# Shaping a nanobody against an Arthrobacter ABC transporter

How can a binder grip a surface where charged side chains, exposed tryptophans and glycine-rich backbone lie close together? Each invites different chemistry, and a small antibody domain has limited room to supply it. That is the problem posed by this site on an Arthrobacter ABC transporter, whose sequence here may represent a single domain.

Target: MELMGQVEHHDQLRAWARGDITAEAAVELLIRAFGGRFADRGNAWVVPDEPSAWVDWEKIPEWTGGLSGGERRFLLLAASLGGGEPADLSDVSMLDYALQDLLLDALRHAGGRRVF

Starting nanobody (VHH): EVQLVESGGGQVETGGSLRLSCQASGSIEDFYRLAWFRQRPGKEREFVATINRYGDVTTYGSSVKGRFTISRDNAKSTVYLQMNSLKPEDTAVYYCYAKELGSRSWGQGTQVTVSS

Computed backbone of the complex, before any changes:
């Protein structure tokens, strides 16, 4: 996968989320954490709409079984912010500091601050 | 939460037009995303159109762009989908969707059938 193709894909997800402040924040979580792995086109929740894509937040909980505990906790929190999926906010305490900081930025953005 | 009821579906010939309406049980002015999705026979749900809270950002699925127009009327608590130049592949159940912070609602759907 070419680097320019990944940048274009991420921008297409951002464009899809534009105007929906919690989806904007949650898409940034997918893009910025774990090298963008959870924003990749191979994930079941990244639904193709060529040349673009959109995120089906409702698919995320069923597809976390092969992930580390930290990955799973982070991803479920992102699905909660983006699409209202159930999540346990106490899971934030189990994430490393870099992921906690990213989540705080996402919450500021969702609350109306222009962080992203 | 808010209840959504779609109307305006029906049968129409190829090249024809229909206007779908989605009536909400309460105010929609605070909803960050109002959208239409559809499910074609034997297919998964797909994205059709969205409109943001302020009405100034719209996004369309690639297969409907240029033919469909989403709009909102906050005074009537109603979301519309104007569908022009209809094709047989537009045959589907169309669902209204509304999202506010931490909350989402789906309508029960309205059938659109486009004949050859």

All structures and outcomes below come from computational prediction of the interface, and none is measured. Numbering runs sequentially along each chain, without an antibody numbering scheme. Substitutions are always in the nanobody, mostly in its binding loops, CDR1 to CDR3. Each design is made from and compared with the working design, meaning the best so far.

## Design 1

V57P replaces a CDR2 valine resting against target R18. R104L replaces a CDR3 arginine that forms salt bridges with target E58 and E85 and hydrogen-bonds to the backbone of G83 and G84. Is this variant predicted to bind less well?

Yes, weaker binding is predicted, and the model cannot place this variant reliably. Leucine cannot pair with acids and proline constrains the backbone, so either could be responsible. The starting sequence remains the working design.

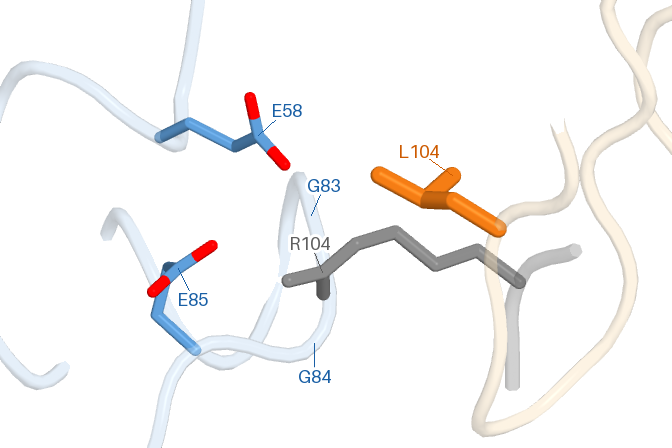
R104L near target E58, G83, G84 and E85, with the old side chain gray, the new one orange and target residues blue. In every panel, a dashed line is a polar contact in that particular model; some don't hold up in repeat predictions, and the text doesn't count them.

## Design 2

R104Y alone changes the arginine that pairs with target E58 and E85. Is the variant predicted to hold on as well as before?

No, it is predicted to hold less well and is set aside. Its position on the target is uncertain. Tyrosine can donate a hydrogen bond, but its rigid, neutral ring probably suits this acidic patch poorly.

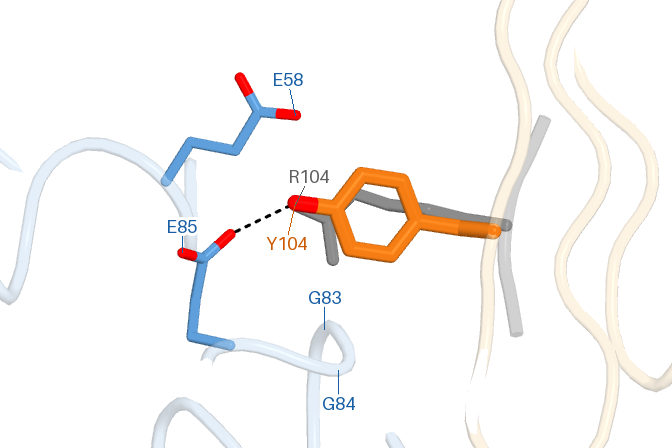
R104Y beside target E58, G83, G84 and E85.

## Design 3

Imagine combining V57E, at the contact with target R18, with K99L in CDR3. The lysine forms a salt bridge with target D20 and hydrogen-bonds to T22 and the G82 backbone. How would predicted affinity compare?

Predicted affinity is lower, so neither substitution is kept. No dependable binding arrangement emerges. Leucine can make none of the lysine's polar bonds, a plausible cause, although V57E may contribute.

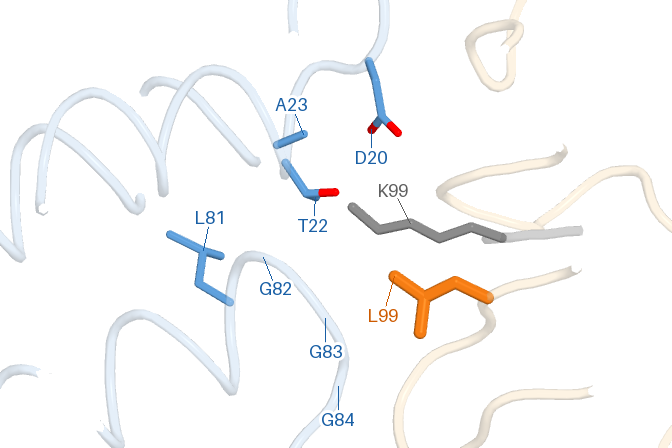
K99L among target D20, T22, A23 and L81 to G84.

## Design 4

Y32D replaces a CDR1 tyrosine that lies against target I21. Is this variant predicted to bind more strongly?

Yes, it is, and Y32D enters the working design. The aspartate only grazes target G19 and D20. These contacts do not explain the gain, since the substitution gives up packing and brings like charges together.

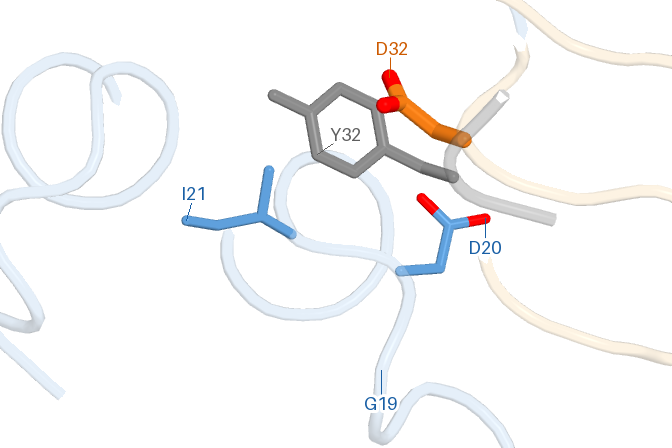
Y32D near target G19, D20 and I21.

## Design 5

The binder's R33, also in CDR1, forms a salt bridge with target D20 and hydrogen-bonds to the W16 backbone. If we introduce R33Y, should we expect improvement?

No, expect a steep decline, and R33 stays. The model finds no convincing fit. Lost charge or the bulk of an inflexible ring could be responsible, and this design cannot distinguish them.

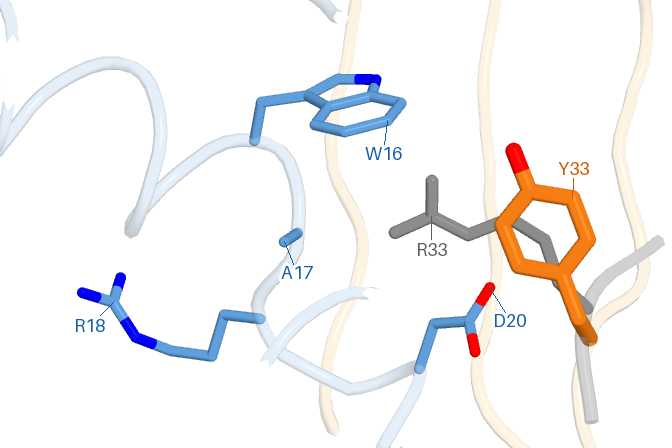
R33Y beside target W16, A17, R18 and D20.

## Design 6

R33S replaces the same arginine, the partner of target D20 and W16, with a short polar residue. Is this variant expected to bind less well?

No, better binding is predicted, and R33S is carried forward. Serine hydrogen-bonds to D20 and nestles against it. A positive charge is evidently unnecessary here, which suggests that tyrosine's difficulty is its shape.

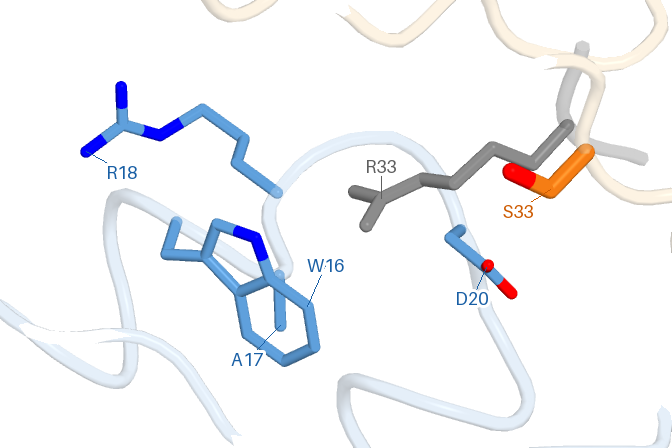
R33S beside target W16, A17, R18 and D20.

## Design 7

R104G removes the side chain that pairs with target E58 and E85 and bonds to the G84 backbone. Does the modelled variant hold on as well as before?

No, its predicted hold is weaker, and the arginine is retained. Glycine makes no lasting contact with the target. Because it adds no bulk, the decline suggests that arginine's interactions are useful, although extra loop flexibility may also matter.

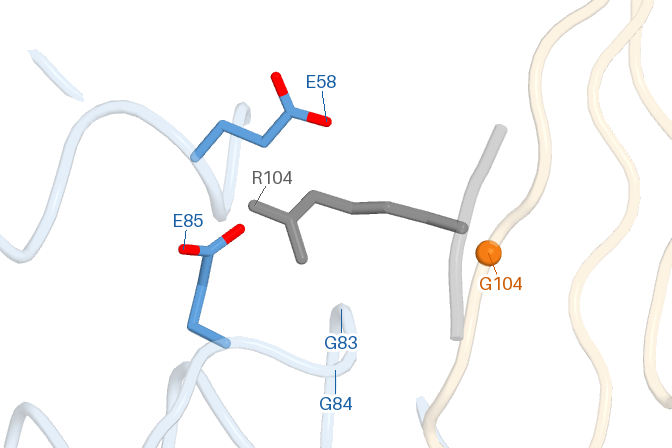
R104G near target E58, G83, G84 and E85.

## Design 8

Imagine a version differing only by E100R, which reverses the charge of a CDR3 residue with no persistent target contact. How would predicted affinity compare?

Predicted affinity is much higher, and E100R joins the working design. The arginine merely brushes target G84, but other binder residues gain packing: D32 against T22, K99 against G82 and L101 against L81. R104 loses its hydrogen bond to G84. The benefit is probably indirect, through a better-seated loop or a more suitable charge near an acidic surface.

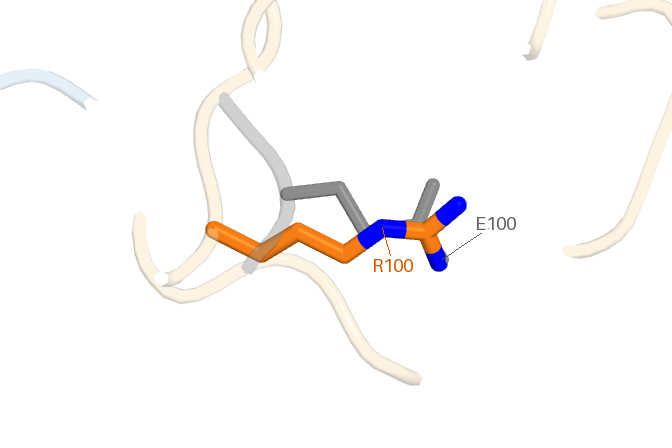
E100R, with no target residue close enough to be drawn.

## Design 9

T59L changes a CDR2 threonine resting on target W16, while S103Y changes a CDR3 serine that skims target G84. Is the pair predicted to bind more strongly?

No, predicted binding is far weaker, and both are discarded. The complex cannot be modelled with confidence. Each substitution enlarges a side chain near the target, so crowding at either position is plausible.

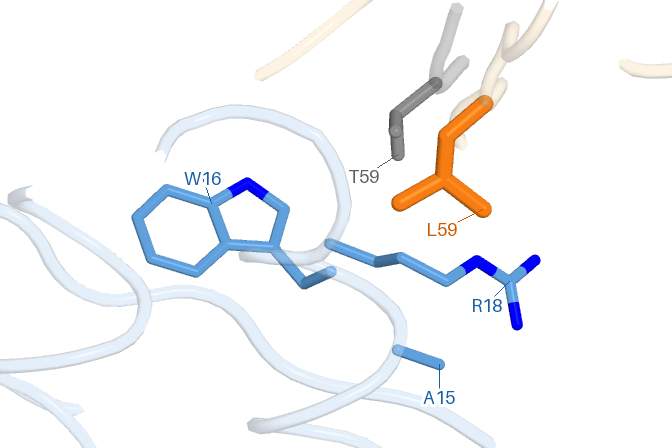
T59L near target A15, W16 and R18.

## Design 10

In CDR3, Y97 hydrogen-bonds to the target's G83 backbone and L101 packs against target L81. If we introduce Y97E and L101R, should we expect improvement?

No, expect a large decline, leaving the working design unchanged. Neither new residue keeps a steady contact. Binder G102 and R104 gain backbone partners in target G84 and G83, but contacts with T22, G19 and W16 disappear. Lost hydrophobic packing or an added acid near an acidic site could each hurt.

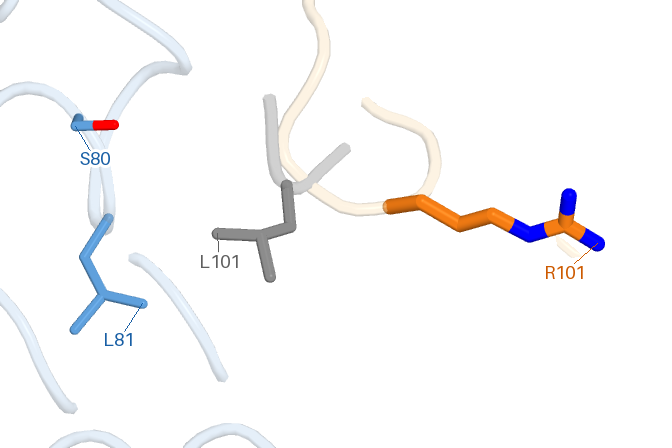
L101R beside target S80 and L81.

## Design 11

L101Q alone swaps the leucine touching target L81 for a polar residue of similar size. Is this variant predicted to bind less well?

Yes, much weaker binding is predicted, so leucine stays. Glutamine finds no stable partner. Binder R104 gains packing on E58, but D32 and K99 lose theirs on T22 and G82. The hydrophobic contact with L81 therefore seems to help seat other parts of the interface.

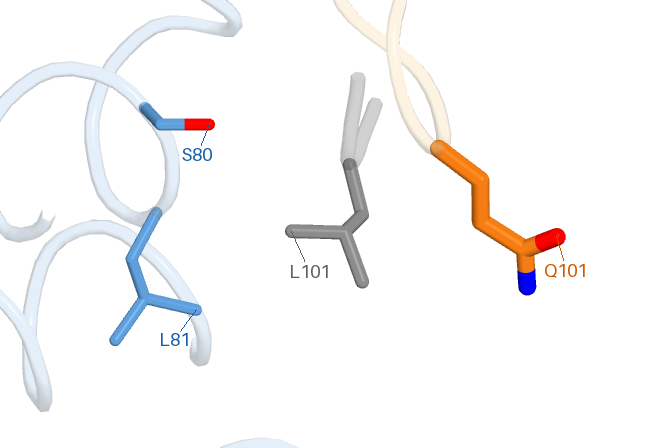
L101Q beside target S80 and L81.

## Design 12

K99S shortens the lysine that reaches target D20, T22, G82 and G83. R104Q neutralizes the arginine paired with target E58 and E85. Is the variant predicted to hold on as well as before?

No, its predicted hold is far poorer, and it is dropped. No trustworthy placement is found. Removing both positive charges probably leaves the target's acids poorly matched, but each substitution's share is unclear.

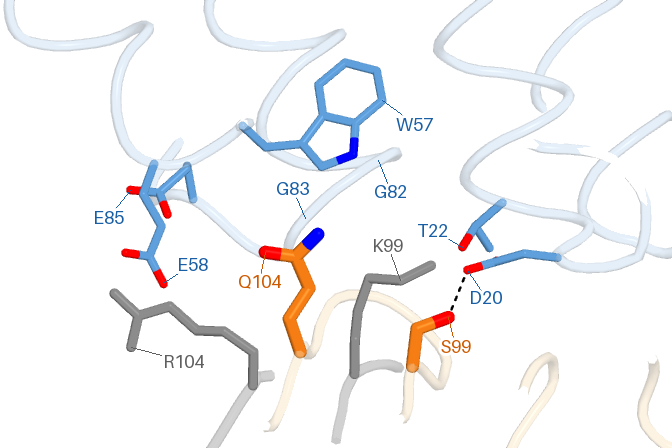
K99S and R104Q near target D20, T22, W57, E58, G82, G83 and E85.

## Design 13

Imagine pairing R104Q, at the salt bridges to target E58 and E85, with Y97R, at the hydrogen bond to the target's G83 backbone. How would predicted affinity compare?

Predicted affinity is roughly unchanged, and the working design stands. Q104 hydrogen-bonds to E58 and the G83 backbone, while R97 lightly touches D20. Binder D32 and W106 lose packing on T22 and E58. Glutamine's bonds, perhaps helped by the new charge at 97, appear to cover for the arginine. This also points toward K99S as a cause of the previous decline.

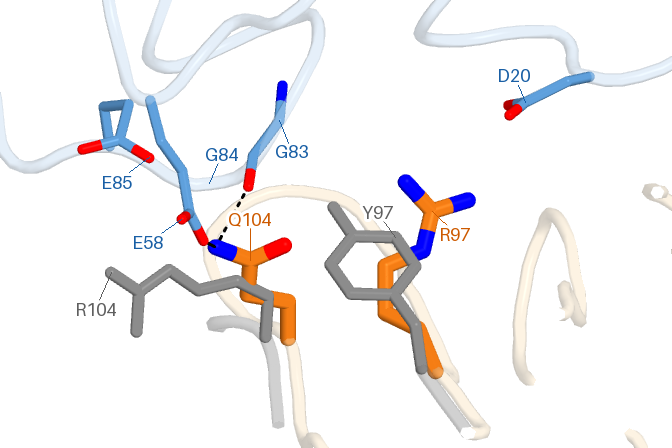
R104Q and Y97R near target D20, E58, G83, G84 and E85.

## Design 14

N52L replaces a CDR2 asparagine that touches target G19 and hydrogen-bonds to its backbone. R104M replaces the partner of target E58 and E85. Is this variant predicted to bind more strongly?

No, it is predicted to bind far more weakly and is not kept. Its docking is uncertain. Both substitutions present nonpolar side chains to polar groups, which likely costs bonds, though neither is tested alone.

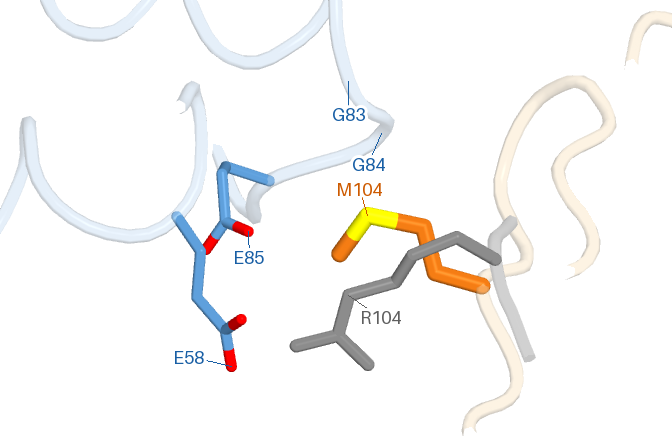
R104M beside target E58, G83, G84 and E85.

## Design 15

Y97F removes the hydroxyl from the tyrosine bonded to the target's G83 backbone. K99D reverses the charge of the lysine bound to target D20, T22 and G82. Should we expect improvement?

No, expect a sharp decline, and neither is adopted. The model gives no reliable complex. Aspartate would probably repel D20, making K99D the likelier cause, but Y97F cannot be excluded.

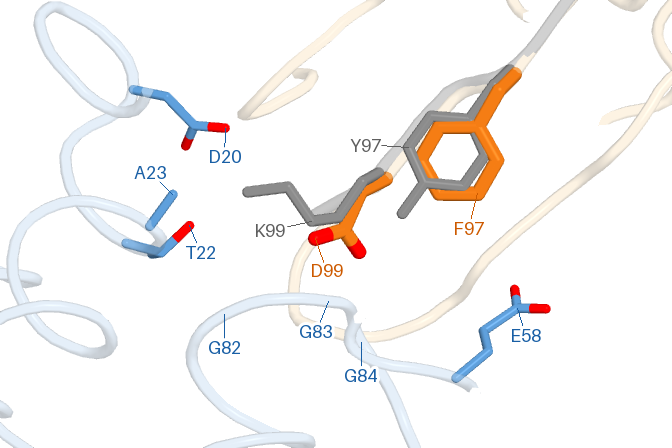
K99D and Y97F, laid onto the earlier design's pose, near target D20, T22, A23, E58 and G82 to G84.

## Design 16

L101G removes the side chain resting against target L81. Is this variant expected to bind less well?

Yes, weaker binding is predicted, and L101 remains. Glycine has no sustained contact. Binder S62 and R104 gain interactions, while D32 loses packing on T22 and N52 loses its bond to G19. Together with L101Q, this suggests that the position needs a hydrophobic side chain to meet L81.

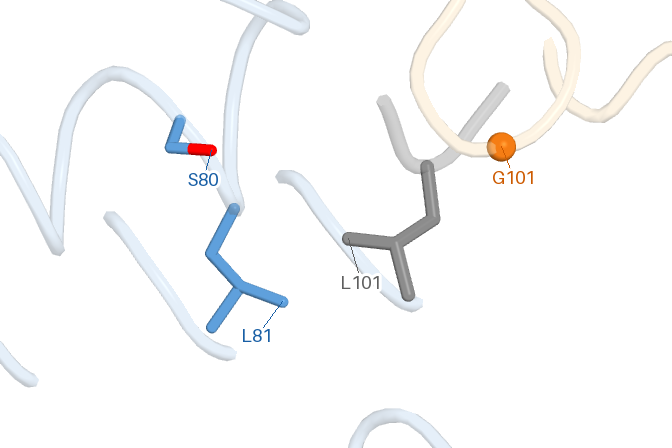
L101G beside target S80 and L81.

## Design 17

Y97R again replaces the tyrosine bonded to the target's G83 backbone, now alongside S103A at the serine skimming target G84. Is the variant predicted to hold on as well as before?

Yes, and its predicted hold is better, so both enter the working design. A103 makes a backbone-to-backbone hydrogen bond with G84, while R97 only grazes D20. Binder R104 gains packing on E58, and N52 loses its bond to G19. Alanine may let the backbones approach and arginine may complement nearby acids, but the credit belongs to the pair.

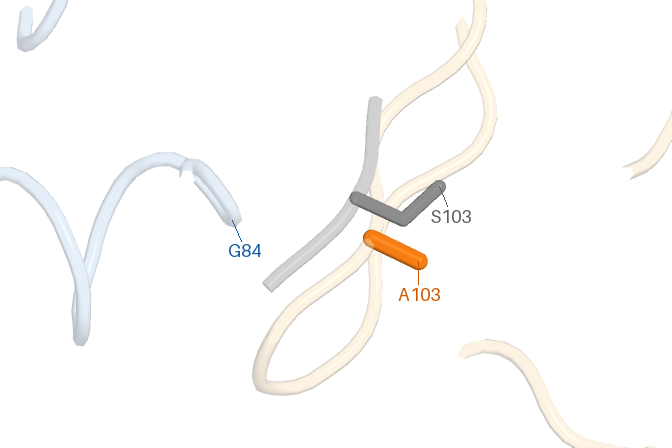
S103A beside target G84.

## Design 18

Imagine T59S, trimming the threonine on target W16, together with L101R, replacing the leucine on target L81. How would predicted affinity compare?

Predicted affinity is much lower, and both are rejected. S59 only brushes A15 and W16, and R101 has no steady partner. Binder G102 gains a backbone bond to G84, but D32 loses its bond to T22 and K99 its packing on G82 and G83. The other results at 101 implicate the lost leucine, though reduced packing on W16 may contribute.

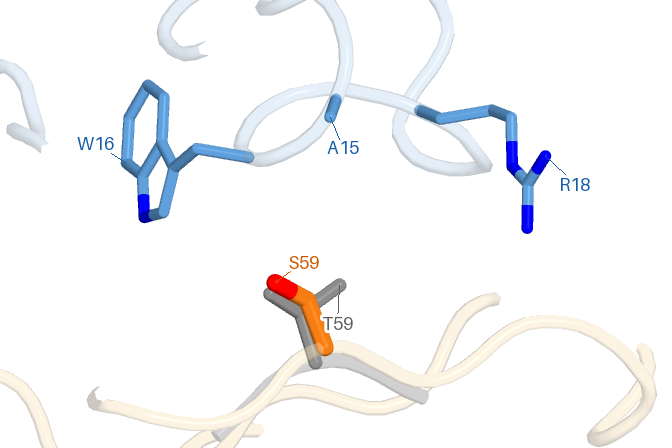
T59S near target A15, W16 and R18.

## Design 19

S33F replaces the CDR1 serine that hydrogen-bonds to target D20. Is this variant predicted to bind more strongly?

No, predicted binding is far weaker, so serine stays. Phenylalanine touches D20 without a hydrogen bond. Binder R97 gains a salt bridge to E58, but the contacts of D32 with T22, K99 with G84 and L101 with L81 are lost. As with tyrosine, a bulky ring here probably displaces the binder.

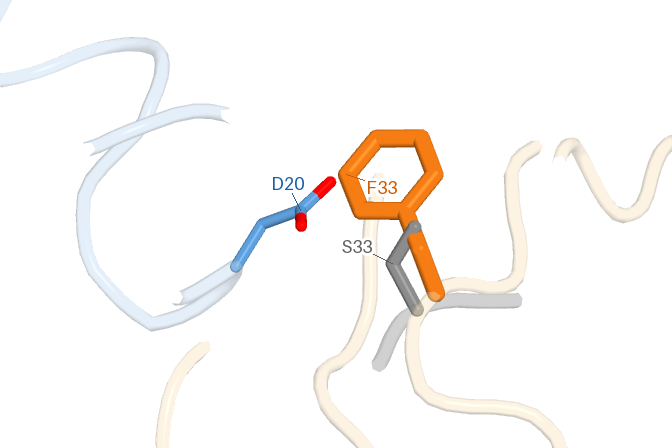
S33F beside target D20.

## What this target wants from a binder

The best overall is Design 17, carrying Y32D, R33S, Y97R, E100R and S103A. Its interface is modelled with confidence, and it is predicted to bind far better than the starting nanobody.

Final sequence: EVQLVESGGGQVETGGSLRLSCQASGSIEDFDSLAWFRQRPGKEREFVATINRYGDVTTYGSSVKGRFTISRDNAKSTVYLQMNSLKPEDTAVYYCRAKRLGARSWGQGTQVTVSS

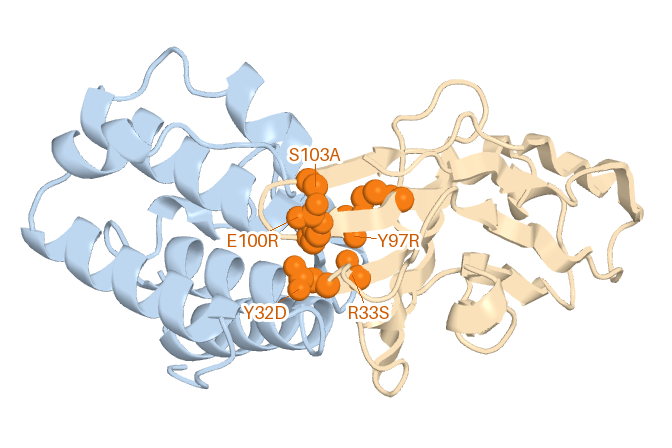
The final complex, with the target pale blue, the binder pale orange and side chains that differ from the start as orange spheres.

The predictions favor a positively charged CDR3 with a hydrophobic anchor. L101 supplies that anchor against target L81, and R104 pairs with target E58 and E85, although glutamine is tolerated at 104 alongside R97. K99 links target D20 and T22 with the glycine-rich stretch. Every design replacing it declines, but always with a second substitution present. Arginine is favored over glutamate at 100 despite little direct contact, and R97 and A103 are favored together.

In CDR1, the predictions favor small, polar S33 against target D20. They also favor D32, which ends up hydrogen-bonded to T22 despite lying near the like charge of D20.

The remaining contacts are not tested individually. In CDR2, N52, V57 and T59 cover target G19, R18 and W16. In the framework, F37 and F47 pack on target W54, with F47 also on W16, while E44, S62 and W106 bond to target K59, D49 and E58 respectively.

The predictions argue against aromatic rings at 33, polar residues or glycine at 101, tyrosine or glycine at 104 and, less conclusively, any loss of the lysine at 99.